# Mutations in a minibinder against an orotidine 5'-phosphate decarboxylase domain

A protein surface made largely of loops, with acidic and basic side chains beside nonpolar ones, poses a chemical problem: a binder must cover the nonpolar atoms without leaving buried charges unpaired. Here that surface belongs to an orotidine 5'-phosphate decarboxylase domain-containing protein from unclassified Candidatus Micrarchaeota.

Target sequence: MTRNWVIADNARVKTESLAGAAGVHFHAKSLKSLAALQKVASLGVPVEVHVLDRKPAELVHHFFLKNVTRITVHAEALRATAALQKIRDAGFEAGLAFRPPANPMVMRLYADLADCVLVVLDEAGFDGRAAEKVRVLREVFGKKVAVECASIGDLDSANAAGADEIACKPALFVKAAHESDSQ

Starting 70-residue minibinder: SEFRDTMRRLIRQYRKAGPGKKRKIVKKILKVWIKHFFPEFDSDDDDEYDDETDDFEEEDLNAMIALFNF

Co-folded model of the target and the binder:
Amino acid sequence: MTRNWVIADNARVKTESLAGAAGVHFHAKSLKSLAALQKVASLGVPVEVHVLDRKPAELVHHFFLKNVTRITVHAEALRATAALQKIRDAGFEAGLAFRPPANPMVMRLYADLADCVLVVLDEAGFDGRAAEKVRVLREVFGKKVAVECASIGDLDSANAAGADEIACKPALFVKAAHESDSQ
Amino acid sequence: SEFRDTMRRLIRQYRKAGPGKKRKIVKKILKVWIKHFFPEFDSDDDDEYDDETDDFEEEDLNAMIALFNF
Repeated sequence: MTRNWVIADNARVKTESLAGAAGVHFHAKSLKSLAALQKVASLGVPVEVHVLDRKPAELVHHFFLKNVTRITVHAEALRATAALQKIRDAGFEAGLAFRPPANPMVMRLYADLADCVLVVLDEAGFDGRAAEKVRVLREVFGKKVAVECASIGDLDSANAAGADEIACKPALFVKAAHESDSQ
Repeated sequence: SEFRDTMRRLIRQYRKAGPGKKRKIVKKILKVWIKHFFPEFDSDDDDEYDDETDDFEEEDLNAMIALFNF
């Protein structure tokens, strides 16, 4: 069963948008995000922190907070391996995110260091390559595969490709529900 | 692509360089890499990259190569 996460990058998360969601997928660009993250974590739902910094190994320990369950760093970031080890050593699930041009086969090198892989889609959205990337990752990684969706069409594509988790902004979930109920 | 061609050229220069020149080439690699993947952190100030340059190891280069088949 696919689990849905609500994307947030500030403290203004409405509890109504969390109905049926596994929790919040919070975009943390830097330590400036910490105050907002703390407020979101105080809502009492699970939080996955998606660290967007180029040097996550120096930042991740600041995000070891109550209700945070996973901390995700980018494979393209400097010293991503060190960040993953720190996350796991602290008892959190470690996630590894790939930007669109990355080779998914490289996940073989991180398989013992990560609990989840995150496929990030660009504004072009689904074109079949995302589905192939998910299928490759399911084979070479063998653990949770998540997709960060950029548009409403991405939800169907990610689900059809067999993503275990989908992260999307709350407006996309509300819009998709209304279109499904049309009339 | 220009990014890929530039990275391949810098990696070749790094491998040919003696120890005294490697640091300057690493800084160039990092500037290109950060400009491409983390543009919000791009800077014209060379000092902004000193910490990353000093921490750079062969393992980091190998990860870059693996990610994009350089």

Every structure and outcome reflects a computed view of the interface, not a laboratory measurement. Each trial mutates the parent sequence, the best binder so far, which is replaced only when a variant improves on it.

## Trial 1: Proline in place of Asp60

Once proline replaces Asp60, the predicted interaction with the target is undermined. The aspartate, in helix 3, only grazes target Arg79, and proline makes no lasting contact. Binder Glu52 also loses its salt bridge to target Arg54 and its packing against target Leu78. Proline lacks a backbone amide hydrogen and may distort the helix, shifting the preceding loop.

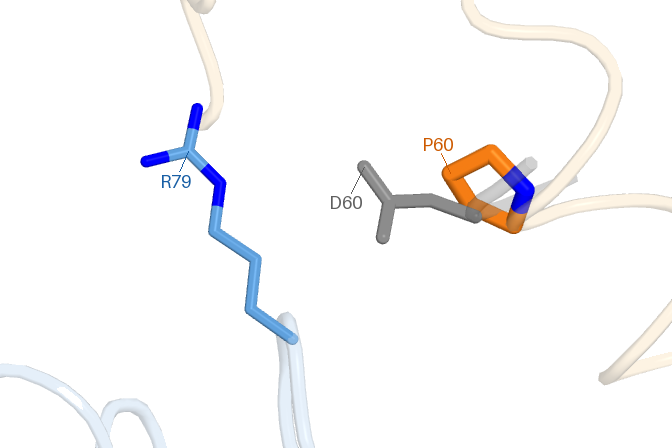
Proline in place of Asp60 near target Arg79, with the old side chain gray, the new one orange and the target blue. Only one of the repeated predictions is pictured each time, with dashes for its possible hydrogen bonds; the text counts only contacts that most of the models share.

## Trial 2: Glutamate in place of Asp51

Put simply, with glutamate in place of Asp51 the binder is predicted to stick just as before. This loop aspartate only brushes target Lys55. Glutamate keeps the charge and lies near the similarly charged target Glu58, at no evident cost.

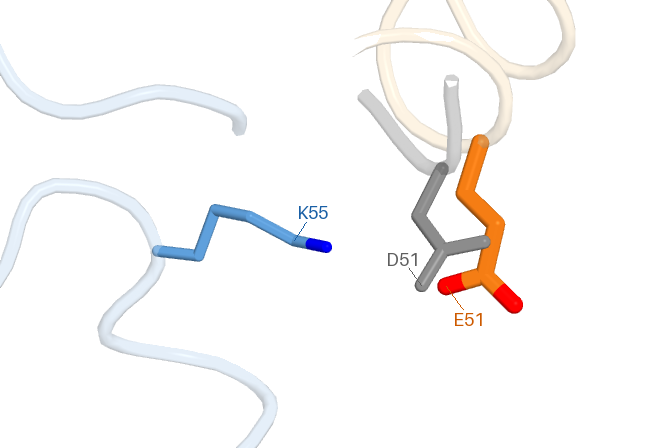
Glutamate in place of Asp51, with target Lys55.

## Trial 3: Isoleucine in place of Leu30, tyrosine in place of Phe41, aspartate in place of Glu48

For the Ile30, Tyr41 and Asp48 variant, computed binding is on par with the parent sequence. Tyr41 retains the loop's packing against target Asp53 and Arg54, adding hydrogen bonds to that aspartate and the target Lys29 backbone. Ile30, in helix 2, largely withdraws from target Leu78, while loop position 48 stays unengaged. Gains and losses may cancel.

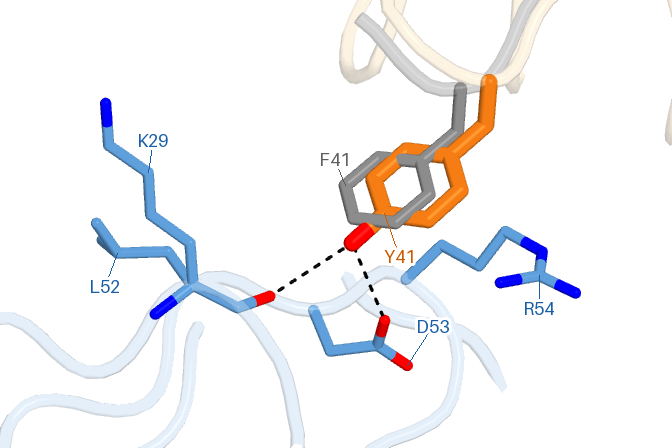
Tyrosine in place of Phe41, with target Lys29, Leu52, Asp53 and Arg54.

## Trial 4: Leucine in place of Phe37, methionine in place of Phe38, glycine in place of Asp60

Once Leu37, Met38 and Gly60 are introduced, the modelled interaction is severely undermined. In the parent sequence, Phe37 ends helix 2 against target Glu76 and Arg99, and Phe38 covers target Asp53, Arg54, Glu76 and Ala77. The variant cannot be placed reliably on the target. Losing both rings is a plausible cause, although glycine may also loosen helix 3.

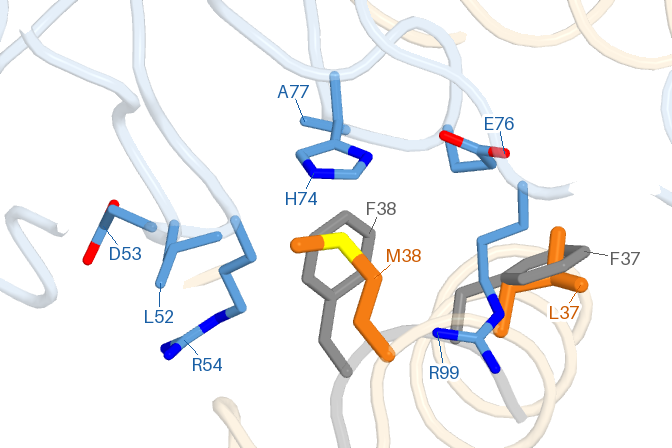
Leucine in place of Phe37 and methionine in place of Phe38, with target residues including Arg54, Glu76 and Arg99.

## Trial 5: Glutamate in place of Leu67

Glutamate in place of Leu67 is expected to make the binder stick less tightly. The leucine, in helix 3, rests against target Ala75, Glu76, Phe98 and Val106 and shares a backbone hydrogen bond with target Asn103. Of these, glutamate keeps only Val106. Its new hydrogen bond to target Tyr110 apparently cannot repay the lost packing.

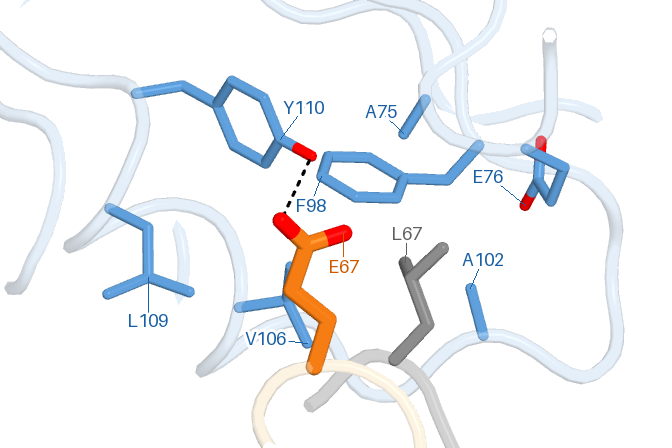
Glutamate in place of Leu67, with target residues including Ala75, Glu76, Val106 and Tyr110.

## Trial 6: Phenylalanine in place of Leu30

The Phe30 variant has weaker predicted binding than the parent sequence. The ring still meets target Leu78, and binder Phe38 gains contact with target Leu52, but binder Glu52 loses its salt bridge to target Lys55 and its packing against target Leu78. The extra bulk may disturb this shared patch.

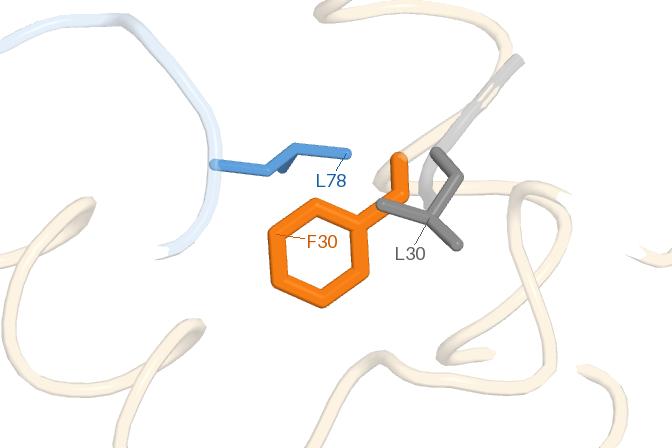
Phenylalanine in place of Leu30, with target Leu78.

## Trial 7: Methionine in place of Asp51

Once methionine replaces Asp51, the computed interaction is preserved. Methionine finds no stable partner, although binder Ile34 gains contact with target Leu78. The charge at position 51 appears dispensable.

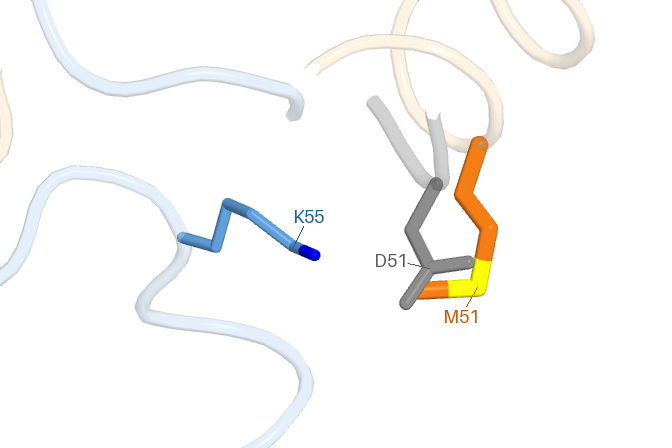
Methionine in place of Asp51, with target Lys55.

## Trial 8: Isoleucine in place of Val26

With isoleucine in place of Val26, the binder is expected to hold on just as before. Neither side chain engages the target from this helix 2 position, so the added carbon probably has nothing to contribute.

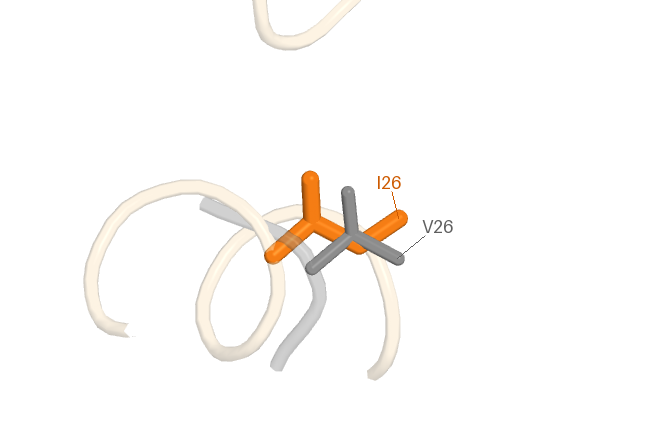
Isoleucine in place of Val26, with no target residue close enough to draw.

## Trial 9: Glutamine in place of Glu40

For the Gln40 variant, predicted binding is stronger than that of the parent sequence. The loop glutamate only skims target Leu52, whereas glutamine hydrogen-bonds to that residue's backbone. An amide can donate a hydrogen bond where a carboxylate cannot, which may explain the gain. Gln40 is carried forward.

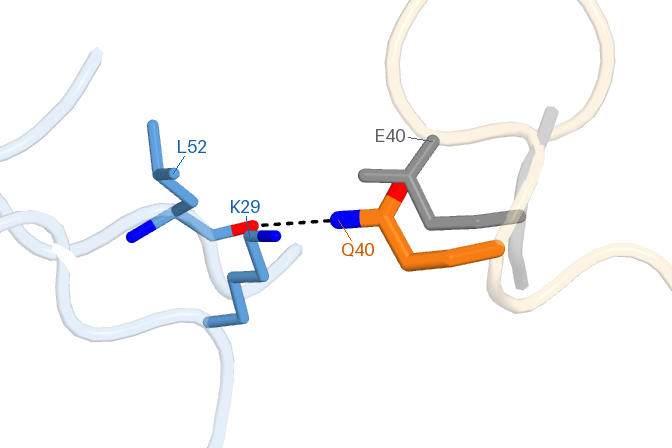
Glutamine in place of Glu40, with target Lys29 and Leu52.

## Trial 10: Serine in place of Glu52

Once serine replaces Glu52, the modelled interaction is weakened. This loop glutamate forms a salt bridge with target Arg54 and lies against target Lys55 and Leu78. Serine scarcely reaches the latter two and seems to lack both the length and the charge for this basic patch.

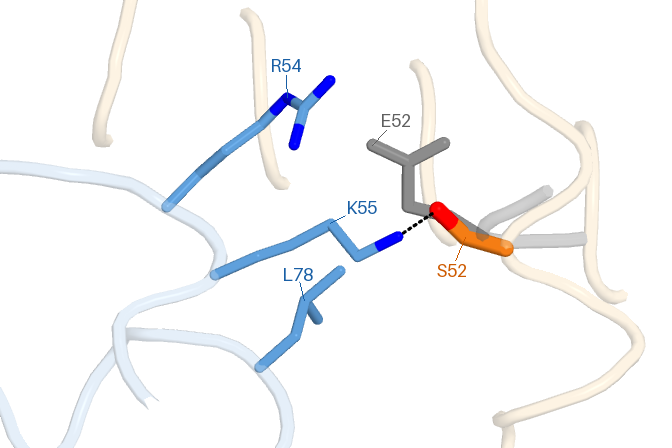
Serine in place of Glu52, with target Arg54, Lys55 and Leu78.

## Trial 11: Tyrosine in place of Leu30

Put simply, tyrosine in place of Leu30 loosens the predicted grip. Binder positions 30 and 52 both give up packing against target Leu78, while binder Phe56 and Asp60 take it up. As with phenylalanine, a ring here appears to displace binder Glu52.

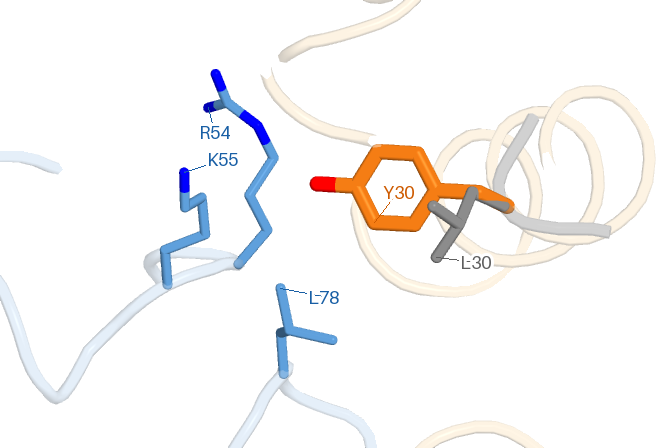
Tyrosine in place of Leu30, with target Arg54, Lys55 and Leu78.

## Trial 12: Tryptophan in place of Glu52, glycine in place of Glu59, lysine in place of Ala66

The Trp52, Gly59 and Lys66 variant has weaker computed binding than the parent sequence. Tryptophan leans on target Arg54 but cannot form the salt bridge. In helix 3, position 59 remains unengaged and position 66 stays in marginal contact with target Val106. Lost charge pairing and a more flexible helix could both contribute.

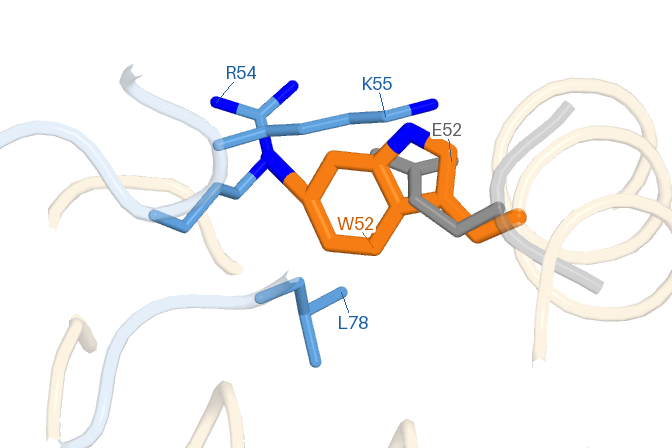
Tryptophan in place of Glu52 in the triple variant, with target Arg54, Lys55 and Leu78.

## Trial 13: Tryptophan in place of Glu52

Once tryptophan alone replaces Glu52, the predicted interaction is again undermined, so this mutation suffices for a loss. The ring contacts target Arg54, Lys55 and Leu78. Together with the serine result, this suggests that the negative charge matters beyond packing.

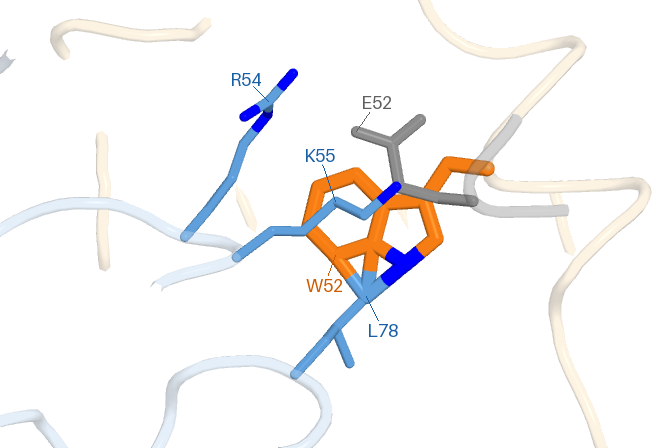
Tryptophan in place of Glu52, with target Arg54, Lys55 and Leu78.

## Trial 14: Tryptophan in place of Phe38, glutamine in place of Phe56, tyrosine in place of Leu67

Together, Trp38, Gln56 and Tyr67 are predicted to make the binder stick more tightly. Trp38 keeps the loop phenylalanine's partners, reaches target His74 and Arg99, and hydrogen-bonds to the target Glu76 backbone. Tyr67 trades target Val106 for target Glu76, Pro101 and Ala102, also hydrogen-bonding to that glutamate. Gln56, in helix 3, settles against target Arg79, which phenylalanine only grazes.

Elsewhere, binder Gln40 loses its hydrogen bond, binder Asp45 replaces Glu52 in pairing with target Arg54, and binder Phe37 reaches target Pro101. Rings bearing hydrogen-bond donors plausibly suit this partly polar surface, but no mutation is tested alone. All three are carried forward.

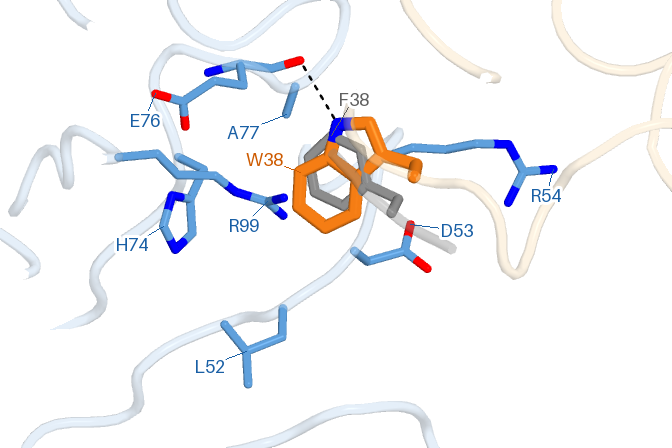
Tryptophan in place of Phe38, with target residues including Arg54, His74, Glu76 and Arg99.

## Trial 15: Leucine in place of Glu57

For the Leu57 variant, modelled binding is stronger than that of the parent sequence. Neither residue at this helix 3 position holds a target contact. Binder Leu30 regains the packing against target Leu78 lost in the previous trial, and binder Asp45 loses its salt bridge. The contacts do not clearly explain the gain. Leu57 is carried forward.

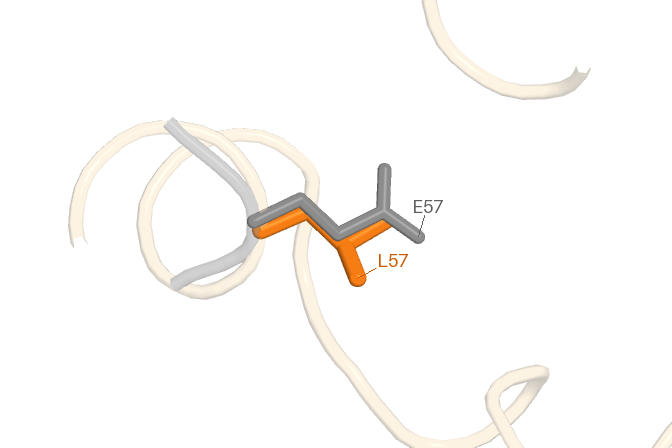
Leucine in place of Glu57, with no target residue close enough to draw.

## Trial 16: Threonine in place of Arg4, lysine in place of Glu59, glutamine in place of Tyr67

Once Thr4, Lys59 and Gln67 are introduced, the predicted interaction is severely weakened. Position 4, in helix 1, loses a glancing contact with target Pro101, and position 59 loses a hydrogen bond to target Thr81. Gln67 reaches target Val106 and Tyr110 but gives up most of the ring's packing and the hydrogen bonds to target Glu76 and Asn103. This resembles glutamate at position 67, although the other mutations may share responsibility.

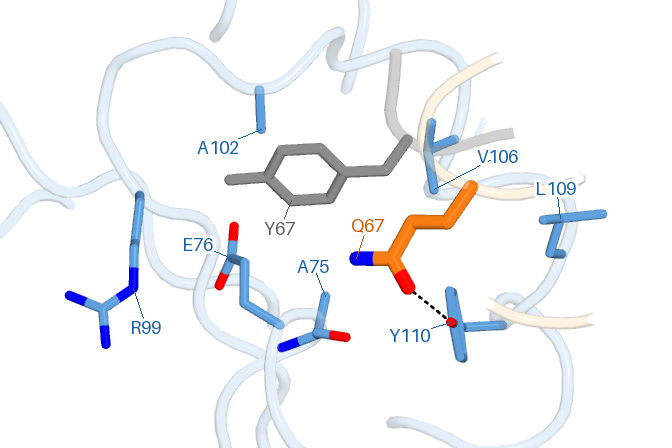
Glutamine in place of Tyr67, with target residues including Ala75, Glu76, Val106 and Tyr110.

## The resulting design

The best design comes from trial 15 and carries Trp38, Gln40, Gln56, Leu57 and Tyr67. Its interface is modelled with confidence, and its predicted binding is far stronger than that of the starting binder.

Final sequence: SEFRDTMRRLIRQYRKAGPGKKRKIVKKILKVWIKHFWPQFDSDDDDEYDDETDDQLEEDLNAMIAYFNF

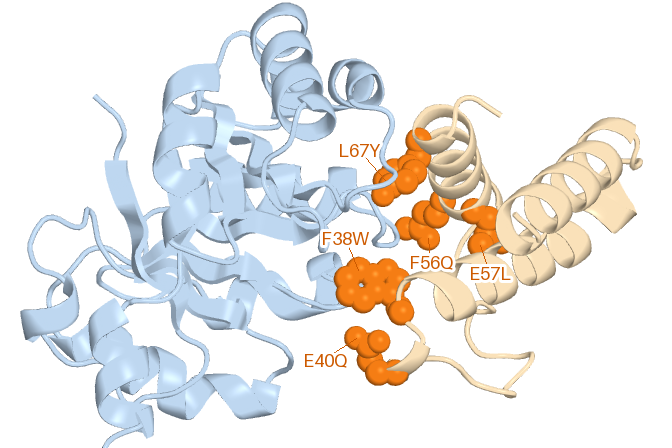
The final complex, with the target pale blue, the binder pale orange and the mutated side chains as orange spheres.

## What the predictions favor

The predictions favor aromatic residues at binder positions 33, 37, 38 and 67, gathered around target Glu76. The best combination includes tryptophan at 38 and tyrosine at 67, which pack and also hydrogen-bond. Beside them, binder Leu30 and Ile34 cover target Leu78, and binder Phe41 lies against target Asp53 and Arg54.

Acidic binder residues complement the target's arginines. Glutamate is preferred at position 52, although it finally pairs with target Arg79 while binder Glu48 takes target Arg54. Glutamine at 40 and leucine at 57 are also favored, though neither holds a steady contact in the final complex, and positions 26 and 51 tolerate the mutations tried.

The predictions disfavor rings at binder position 30, serine or tryptophan at 52, proline at 60 and flexible polar side chains at 67. Removing both rings at 37 and 38, tested only alongside glycine at 60, is also best avoided.